# Tuning a minibinder against a Flammeovirgaceae DUF2007 protein

The target was a DUF2007 domain-containing protein from Flammeovirgaceae, possibly one domain of a longer chain. Its site was a largely helical surface of hydrophobic and acidic residues, bordered by a loop and the C-terminal tail.

Target sequence: MAQSNWEKVFASDQLYQAEIVKETLNERGINAVVLDKRDSSYNAFGYREVYVDKSVAEQATLIIKQDVQFE

The starting binder had 87 residues and met the site with two helices: NNNMTRRERREEELIRKIIEMIFFKARIEAYERRVAELEERIAEEEEGGELTEEEIEELKRKVRKYKRSIRIGKRIFRRMIRDFLAQ

Modelled complex:
Amino acid sequence: MAQSNWEKVFASDQLYQAEIVKETLNERGINAVVLDKRDSSYNAFGYREVYVDKSVAEQATLIIKQDVQFE
Amino acid sequence: NNNMTRRERREEELIRKIIEMIFFKARIEAYERRVAELEERIAEEEEGGELTEEEIEELKRKVRKYKRSIRIGKRIFRRMIRDFLAQ
Repeated sequence: MAQSNWEKVFASDQLYQAEIVKETLNERGINAVVLDKRDSSYNAFGYREVYVDKSVAEQATLIIKQDVQFE
Repeated sequence: NNNMTRRERREEELIRKIIEMIFFKARIEAYERRVAELEERIAEEEEGGELTEEEIEELKRKVRKYKRSIRIGKRIFRRMIRDFLAQ
């Protein structure tokens, strides 16, 4: 696997949520990537996952919990 | 038959991007409405409501989180518009 040190910290079927999470992490100095997992079983907007380096995954998870509200 | 021309494929991509931008903006506006509702609730509770100080502070934390998401979302949306218009 090309990203063996990457860990998933967020997932959503809504693009806007993944993009907000990515930008939130970037503002805190954490490099984050959004992977598009779209397939024929998803709606037109698909399914997104956000990954960070494993060394900062716990920190990223706490930042998401503390800084981000969608519900 | 799925033999779309290059032009038809480009048009579908543009339409998809427009739909994504509309949906994104609508979601940000929904969060703005949610913030207004929460701020009104907080004001009512501070003037003599049923919630404890800790419960009011939890609502305030939720508002701060929504506002952060809204600010970031608006930045992303403006970038989406800029990128769409530049193509």

All structures were computed, and every effect on binding reflects a prediction model's assessment of the interface rather than a measurement.

## Candidate 1: Phe23→Met

Phe23, on the binder's first helix, rested against target Tyr16. Predicted binding was unchanged with methionine, so the starting design remained the running best. Met23 found no lasting partner, suggesting that the original aromatic contact contributed little.

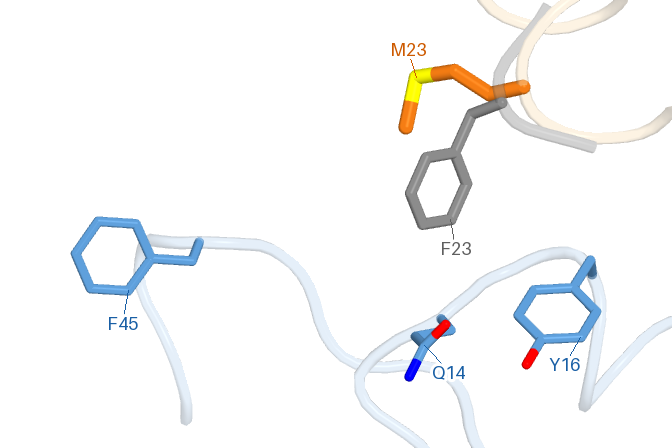
Phe23→Met near target Gln14, Tyr16 and Phe45, with the old side chain gray, the new one orange and target residues blue. Dashes in these pictures mark polar contacts in a single prediction; only those that persist from model to model count as bonds in the text.

## Candidate 2: Glu20→Met + Phe23→Ile + Arg75→Asn

Binder Glu20 grazed target Leu15 and Arg48, Phe23 touched target Tyr16, and Arg75 formed salt bridges with target Glu23 and Glu27. The combination was predicted to be tolerated but was not kept.

Met20 lay against target Leu15 and Ile23 against target Phe45, while the short, neutral Asn75 disengaged. Either the salt bridges were dispensable or the new packing offset their loss.

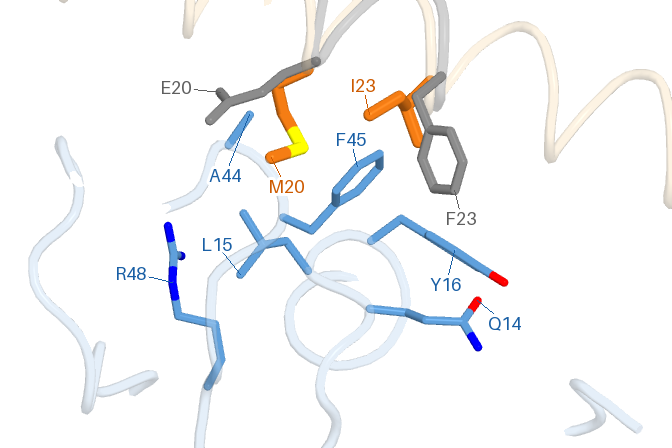
Glu20→Met and Phe23→Ile near target Leu15, Tyr16, Phe45 and Arg48.

## Candidate 3: Phe23→His

This replacement exchanged the phenyl ring beside target Tyr16 for a smaller, more polar one. Predicted binding stayed about level, and the starting design stood. His23 leaned on target Phe45 instead, another sign of a permissive position.

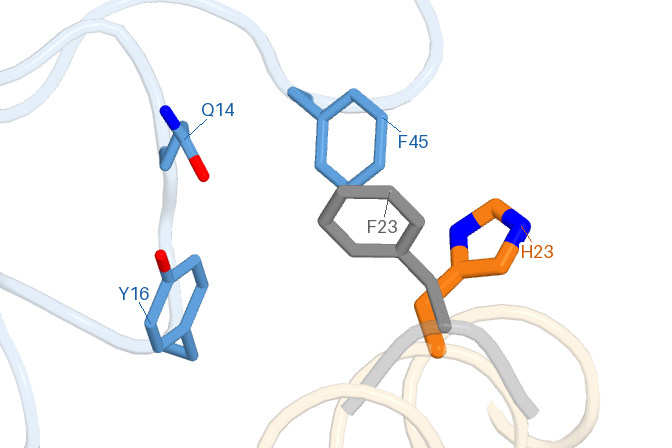
Phe23→His with target Gln14, Tyr16 and Phe45.

## Candidate 4: Phe23→Tyr + Lys62→Leu + Ile72→Glu

Binder Phe23 contacted target Tyr16. On the second helix, Lys62 touched target Gln69, and Ile72 sat against target Ile20, Glu23, Thr24 and Glu27. The set was predicted to be severely damaging and was dropped.

No reliable bound arrangement emerged. Glu72 is a plausible culprit, since it would bring a negative charge beside the target's glutamates and remove hydrophobic packing, but its effect was not isolated.

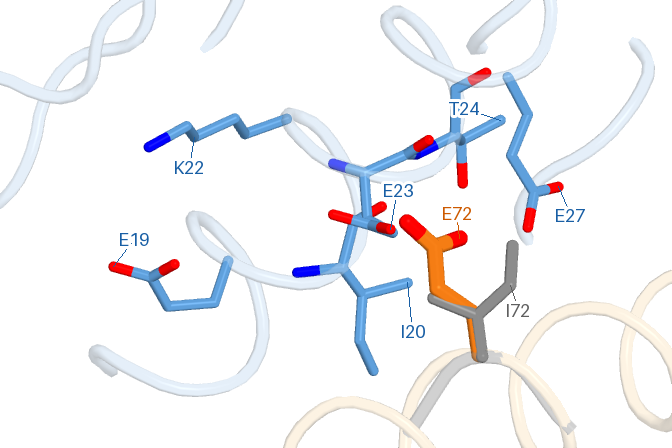
Ile72→Glu laid onto the earlier design's pose, near target Ile20, Glu23, Thr24 and Glu27.

## Candidate 5: Ile72→Leu

The isoleucine facing target Ile20, Glu23, Thr24 and Glu27 gave way to its isomer. This was predicted to improve binding, and the candidate became the running best.

Leu72 touched only target Glu23 and Thr24, but contacts shifted elsewhere. Binder Phe24 reached target Glu19, while Ile28 packed against target Tyr16 and the Ser69 backbone hydrogen-bonded to it. Binder Tyr31 lost its hydrogen bond to that tyrosine, and binder Lys65 left target Gln66. Leucine branches farther from the backbone and suits helices better, which may have let the binder settle more comfortably.

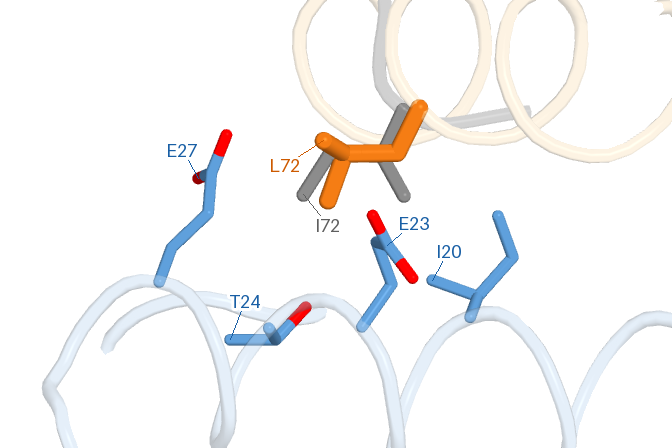
Ile72→Leu facing target Ile20, Glu23, Thr24 and Glu27.

## Candidate 6: Arg27→Gly

Binder Arg27 lay against target Tyr16. Removing its side chain was predicted to be tolerated, and the running best stayed in place.

Gly27 hardly reached the tyrosine, which also lost its contacts with binder Ile28 and Ser69. Meanwhile, binder Phe23 met target Phe45 and Ser69 met target Ile20, perhaps compensating.

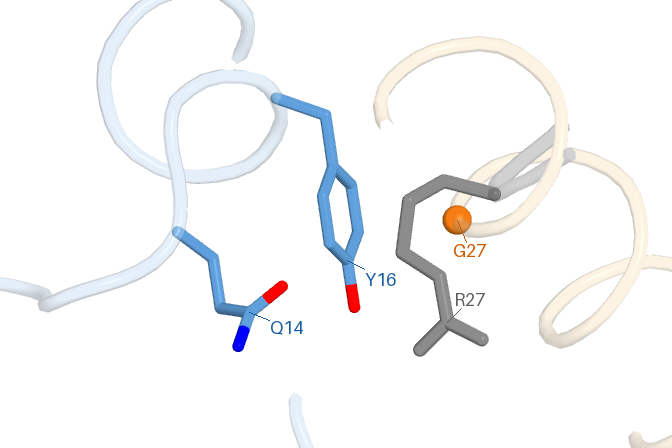
Arg27→Gly beside target Gln14 and Tyr16.

## Candidate 7: Glu20→Asp + Arg27→Gly + Tyr31→Met

In the running best, Glu20 touched target Leu15 and paired with target Arg38 and Arg48. Binder Arg27 and Tyr31 both contacted target Tyr16, with Tyr31 also reaching target Phe70. This candidate was expected to be a stronger binder, and all three replacements were carried forward.

Asp20 retained target Leu15 and Arg48, and contacts around Gly27 shifted as in candidate 6. Met31 kept the aromatic partners and added target Ile20. Flexible methionine may fit this hydrophobic patch better than a rigid ring, although the gain cannot be assigned to one replacement.

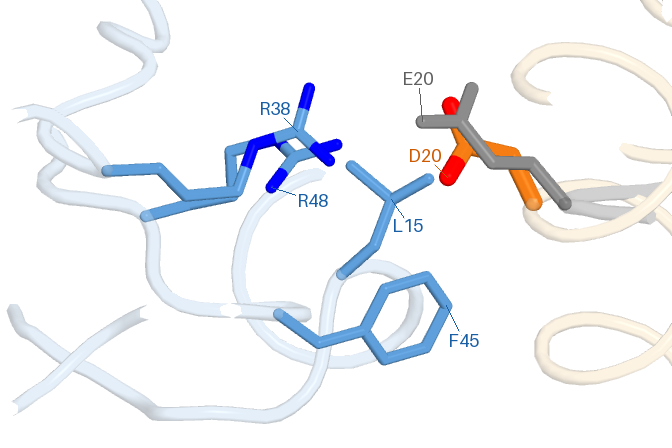
Glu20→Asp with target Leu15, Arg38, Phe45 and Arg48.

## Candidate 8: Phe24→Tyr + Leu72→Phe + Gly73→Asn

Binder Phe24 nestled against target Leu15, Tyr16 and Glu19, Leu72 met target Glu23 and Thr24, and Gly73 skimmed target Ile20. Predicted binding was greatly reduced, and the set was discarded.

The binder could not be placed with confidence. All three replacements added bulk against the same target helix, so crowding is a reasonable guess.

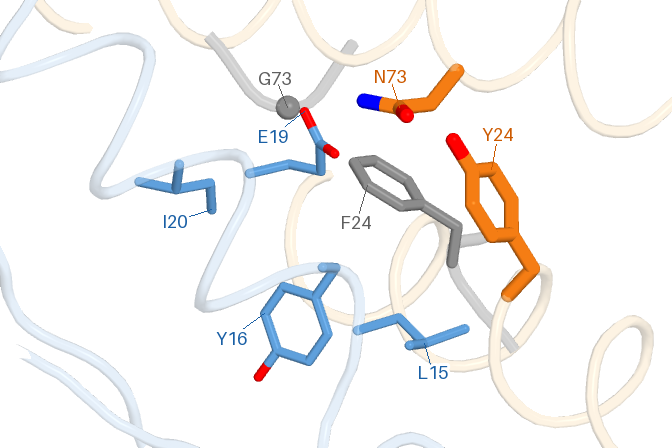
Phe24→Tyr and Gly73→Asn near target Leu15, Tyr16, Glu19 and Ile20.

## Candidate 9: Phe24→Tyr

Here the only change was a hydroxyl on the ring contacting target Leu15, Tyr16 and Glu19. It was predicted to impair binding, so Phe24 stayed.

Tyr24 lost target Leu15, possibly because the ring shifted to accommodate its polar group. The penalty was smaller than in candidate 8, suggesting that Phe72, Asn73 or both had added harm there.

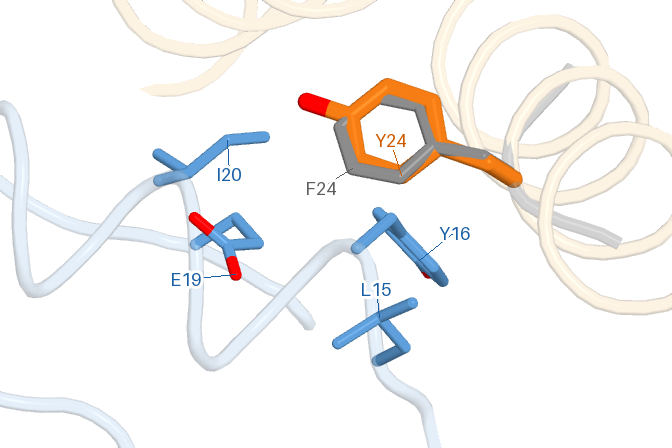
Phe24→Tyr among target Leu15, Tyr16, Glu19 and Ile20.

## Candidate 10: Tyr66→Leu

Binder Tyr66 lay along the target's tail at Gln69 and Phe70. Leucine was predicted to be advantageous and joined the running best.

Leu66 kept those partners and added target Glu71. Binder Ser69 gained a hydrogen bond to the backbone of target Gln69, and binder Lys65 moved its hydrogen bond from the backbone of target Lys65 to that of Gln66. A smaller side chain probably let the tail lie closer, outweighing the loss of binder Phe23's packing with target Phe45 and Met31's with target Ile20.

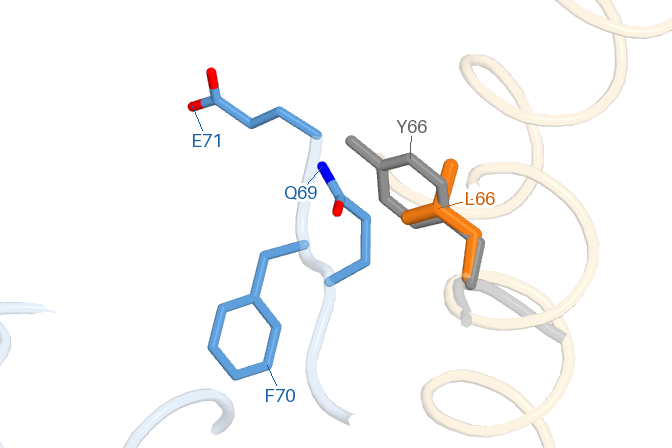
Tyr66→Leu alongside target Gln69, Phe70 and Glu71.

## Candidate 11: Lys62→Arg + Lys65→Arg + Ser69→Ala

Both binder lysines touched target Gln69, and Lys65 also engaged target Asp67 and the Gln66 backbone. Binder Ser69 contacted target Ile20 and the Gln69 backbone. Predicted binding was unchanged, and the set was not adopted.

The packing survived, but those backbone hydrogen bonds disappeared. Arg65 bonded to target Gln69 and binder Leu72 regained target Glu23, which may have balanced the losses.

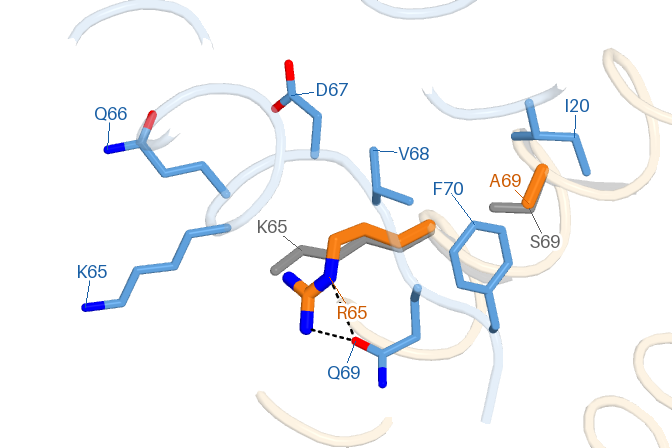
Lys65→Arg and Ser69→Ala near target Ile20, Gln66, Asp67 and Gln69.

## Candidate 12: Leu66→Val

Binder Leu66 spanned target Gln69, Phe70 and Glu71. Valine was predicted to be tolerated, without displacing the running best. It held the same partners, while binder Lys62 reached target Glu71 and Ser69 reached target Phe70. A compact aliphatic group seemed sufficient here.

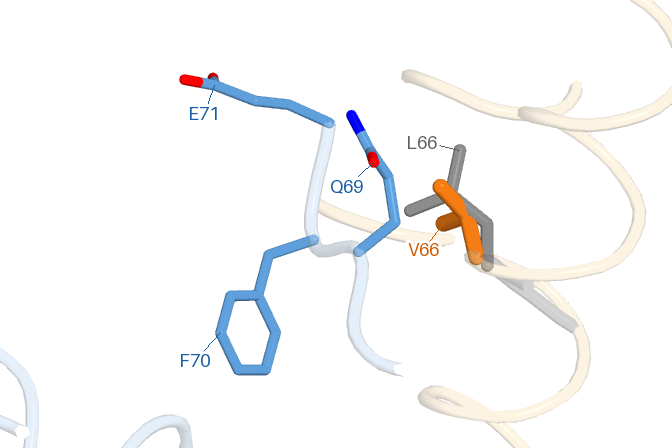
Leu66→Val beside target Gln69, Phe70 and Glu71.

## Candidate 13: Met31→Val + Leu66→Trp + Arg75→Asn

Binder Met31 bridged target Tyr16 and Phe70, Leu66 supported the tail, and Arg75 paired with target Glu23 and Glu27. The candidate was expected to be a weaker binder and was set aside.

Val31 lost target Phe70, and Asn75 lost the salt bridges. Trp66 kept the tail contacts and bonded to the target's Gln69 backbone, but binder Ser69 lost its bond there and Arg34 left target Glu71. Since Asn75 had been tolerated in candidate 2, a poorer fit to the tail seems plausible, though unproven.

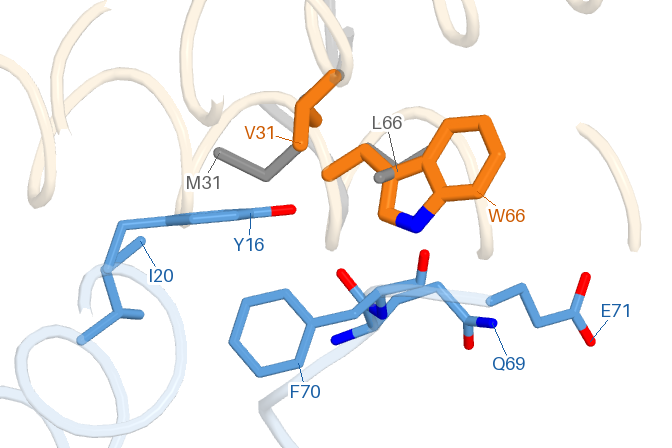
Leu66→Trp and Met31→Val with target Tyr16, Gln69, Phe70 and Glu71.

## Candidate 14: Leu14→Thr + Phe23→Asn + Ala43→Glu

Binder Leu14 and Ala43 had no persistent target partners, and Phe23 only brushed target Phe45. Predicted binding was essentially the same, so nothing was carried forward. None of the new residues engaged the target steadily, as would fit peripheral positions.

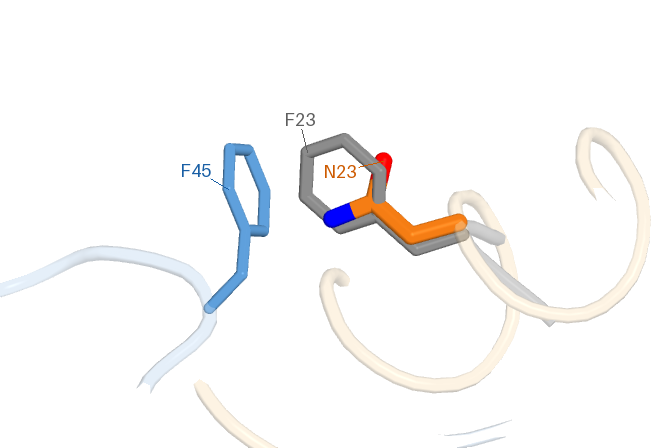
Phe23→Asn near target Phe45.

## Candidate 15: Lys65→Tyr + Ser69→Met + Arg79→Tyr

Binder Lys65 and Ser69 hydrogen-bonded to the target backbone at Gln66 and Gln69, respectively, and Arg79 paired with target Glu23. The combination was predicted to be damaging and was not retained.

All these polar interactions vanished. Tyr65 still lay against target Asp67 and Gln69, Met69 touched target Val68 instead of Ile20, and Tyr79 had no steady partner. Elsewhere, binder Arg16 gained a salt bridge to target Asp36, while Asp20 lost target Arg38. Candidate 11 had shed the same backbone bonds without penalty, so added bulk or the loss of Arg79 may have mattered more.

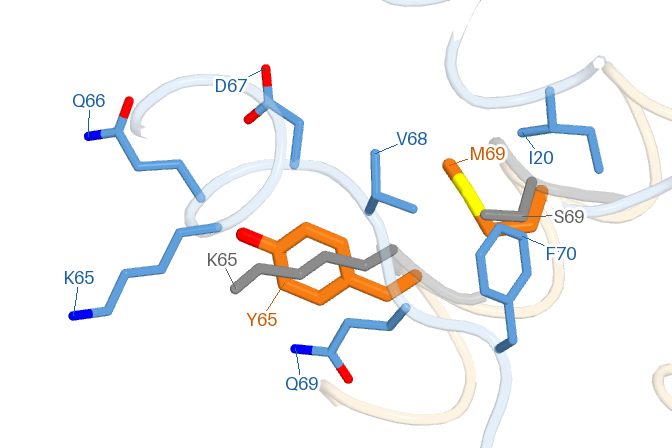
Ser69→Met and Lys65→Tyr near target Ile20, Asp67, Val68 and Gln69.

## Candidate 16: Leu14→Thr + Asp20→Glu + Arg41→Glu

Of these binder residues, only Asp20 consistently met the target, at Leu15, Arg38 and Arg48. The replacements were predicted to be tolerated, leaving the running best as it was.

Glu20 preserved the packing and salt bridges, although it approached the like-charged target Asp36. Either acid appeared to suit this basic patch.

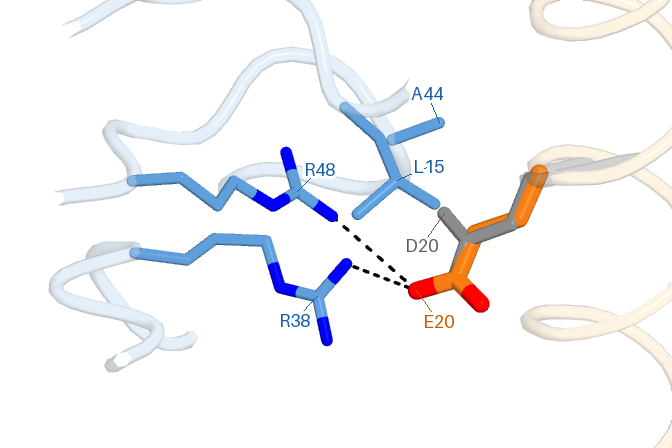
Asp20→Glu with target Leu15, Arg38 and Arg48.

## Candidate 17: Lys62→Ile

Binder Lys62 rested on target Gln69. Predicted binding was unchanged with isoleucine, and lysine was retained. Ile62 made the same contact, so the charge was probably unnecessary. Binder Asp20 lost its salt bridge to target Arg38 without evident cost.

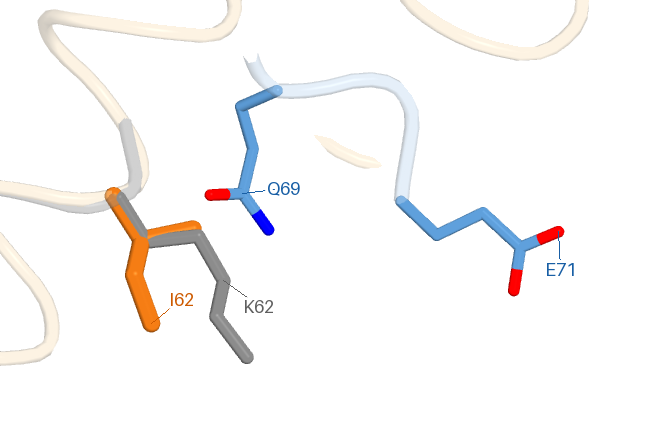
Lys62→Ile beside target Gln69 and Glu71.

## What this target wants from a binder

The best design overall was candidate 10, carrying Glu20→Asp + Arg27→Gly + Tyr31→Met + Tyr66→Leu + Ile72→Leu. Its interface was modelled confidently, and it was expected to be a far stronger binder than the start.

Final sequence: NNNMTRRERREEELIRKIIDMIFFKAGIEAMERRVAELEERIAEEEEGGELTEEEIEELKRKVRKLKRSIRLGKRIFRRMIRDFLAQ

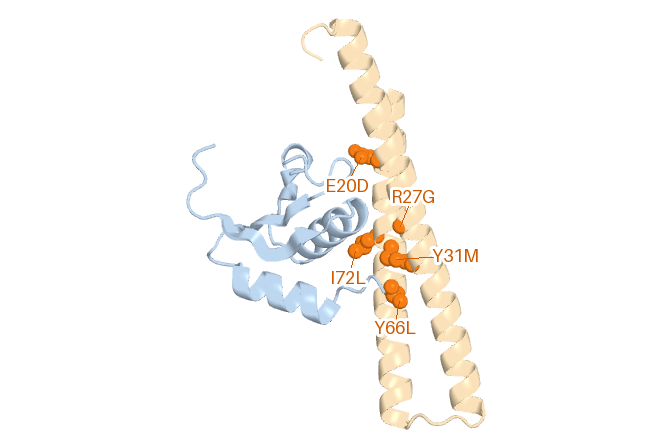
The final complex, with the target pale blue, the binder pale orange and side chains differing from the start as orange spheres.

The predictions favored closely fitted hydrophobic residues along the target helix: binder Phe24 against target Leu15, Tyr16 and Glu19, and Leu72 against target Thr24. Binder Ile76 also packed on this helix but was never varied. Toward the tail, they favored leucine or valine at binder position 66, with Met31, never tested alone, linking target Tyr16 and Phe70.

Around this core, the best design matched charges, with an acid at binder position 20 facing target Arg38 and Arg48, and binder Arg75 and Arg79 facing the acidic patch around target Glu23. Individual salt bridges were not shown to be essential, and binder positions 23, 27 and 62 were forgiving.

The predictions argued against tyrosine at binder positions 24 and 66. With less certainty, because the replacements came in groups, they also disfavored an acid or aromatic ring at 72, valine at 31, added bulk at 65, 66, 69 or 73, and the loss of Arg79.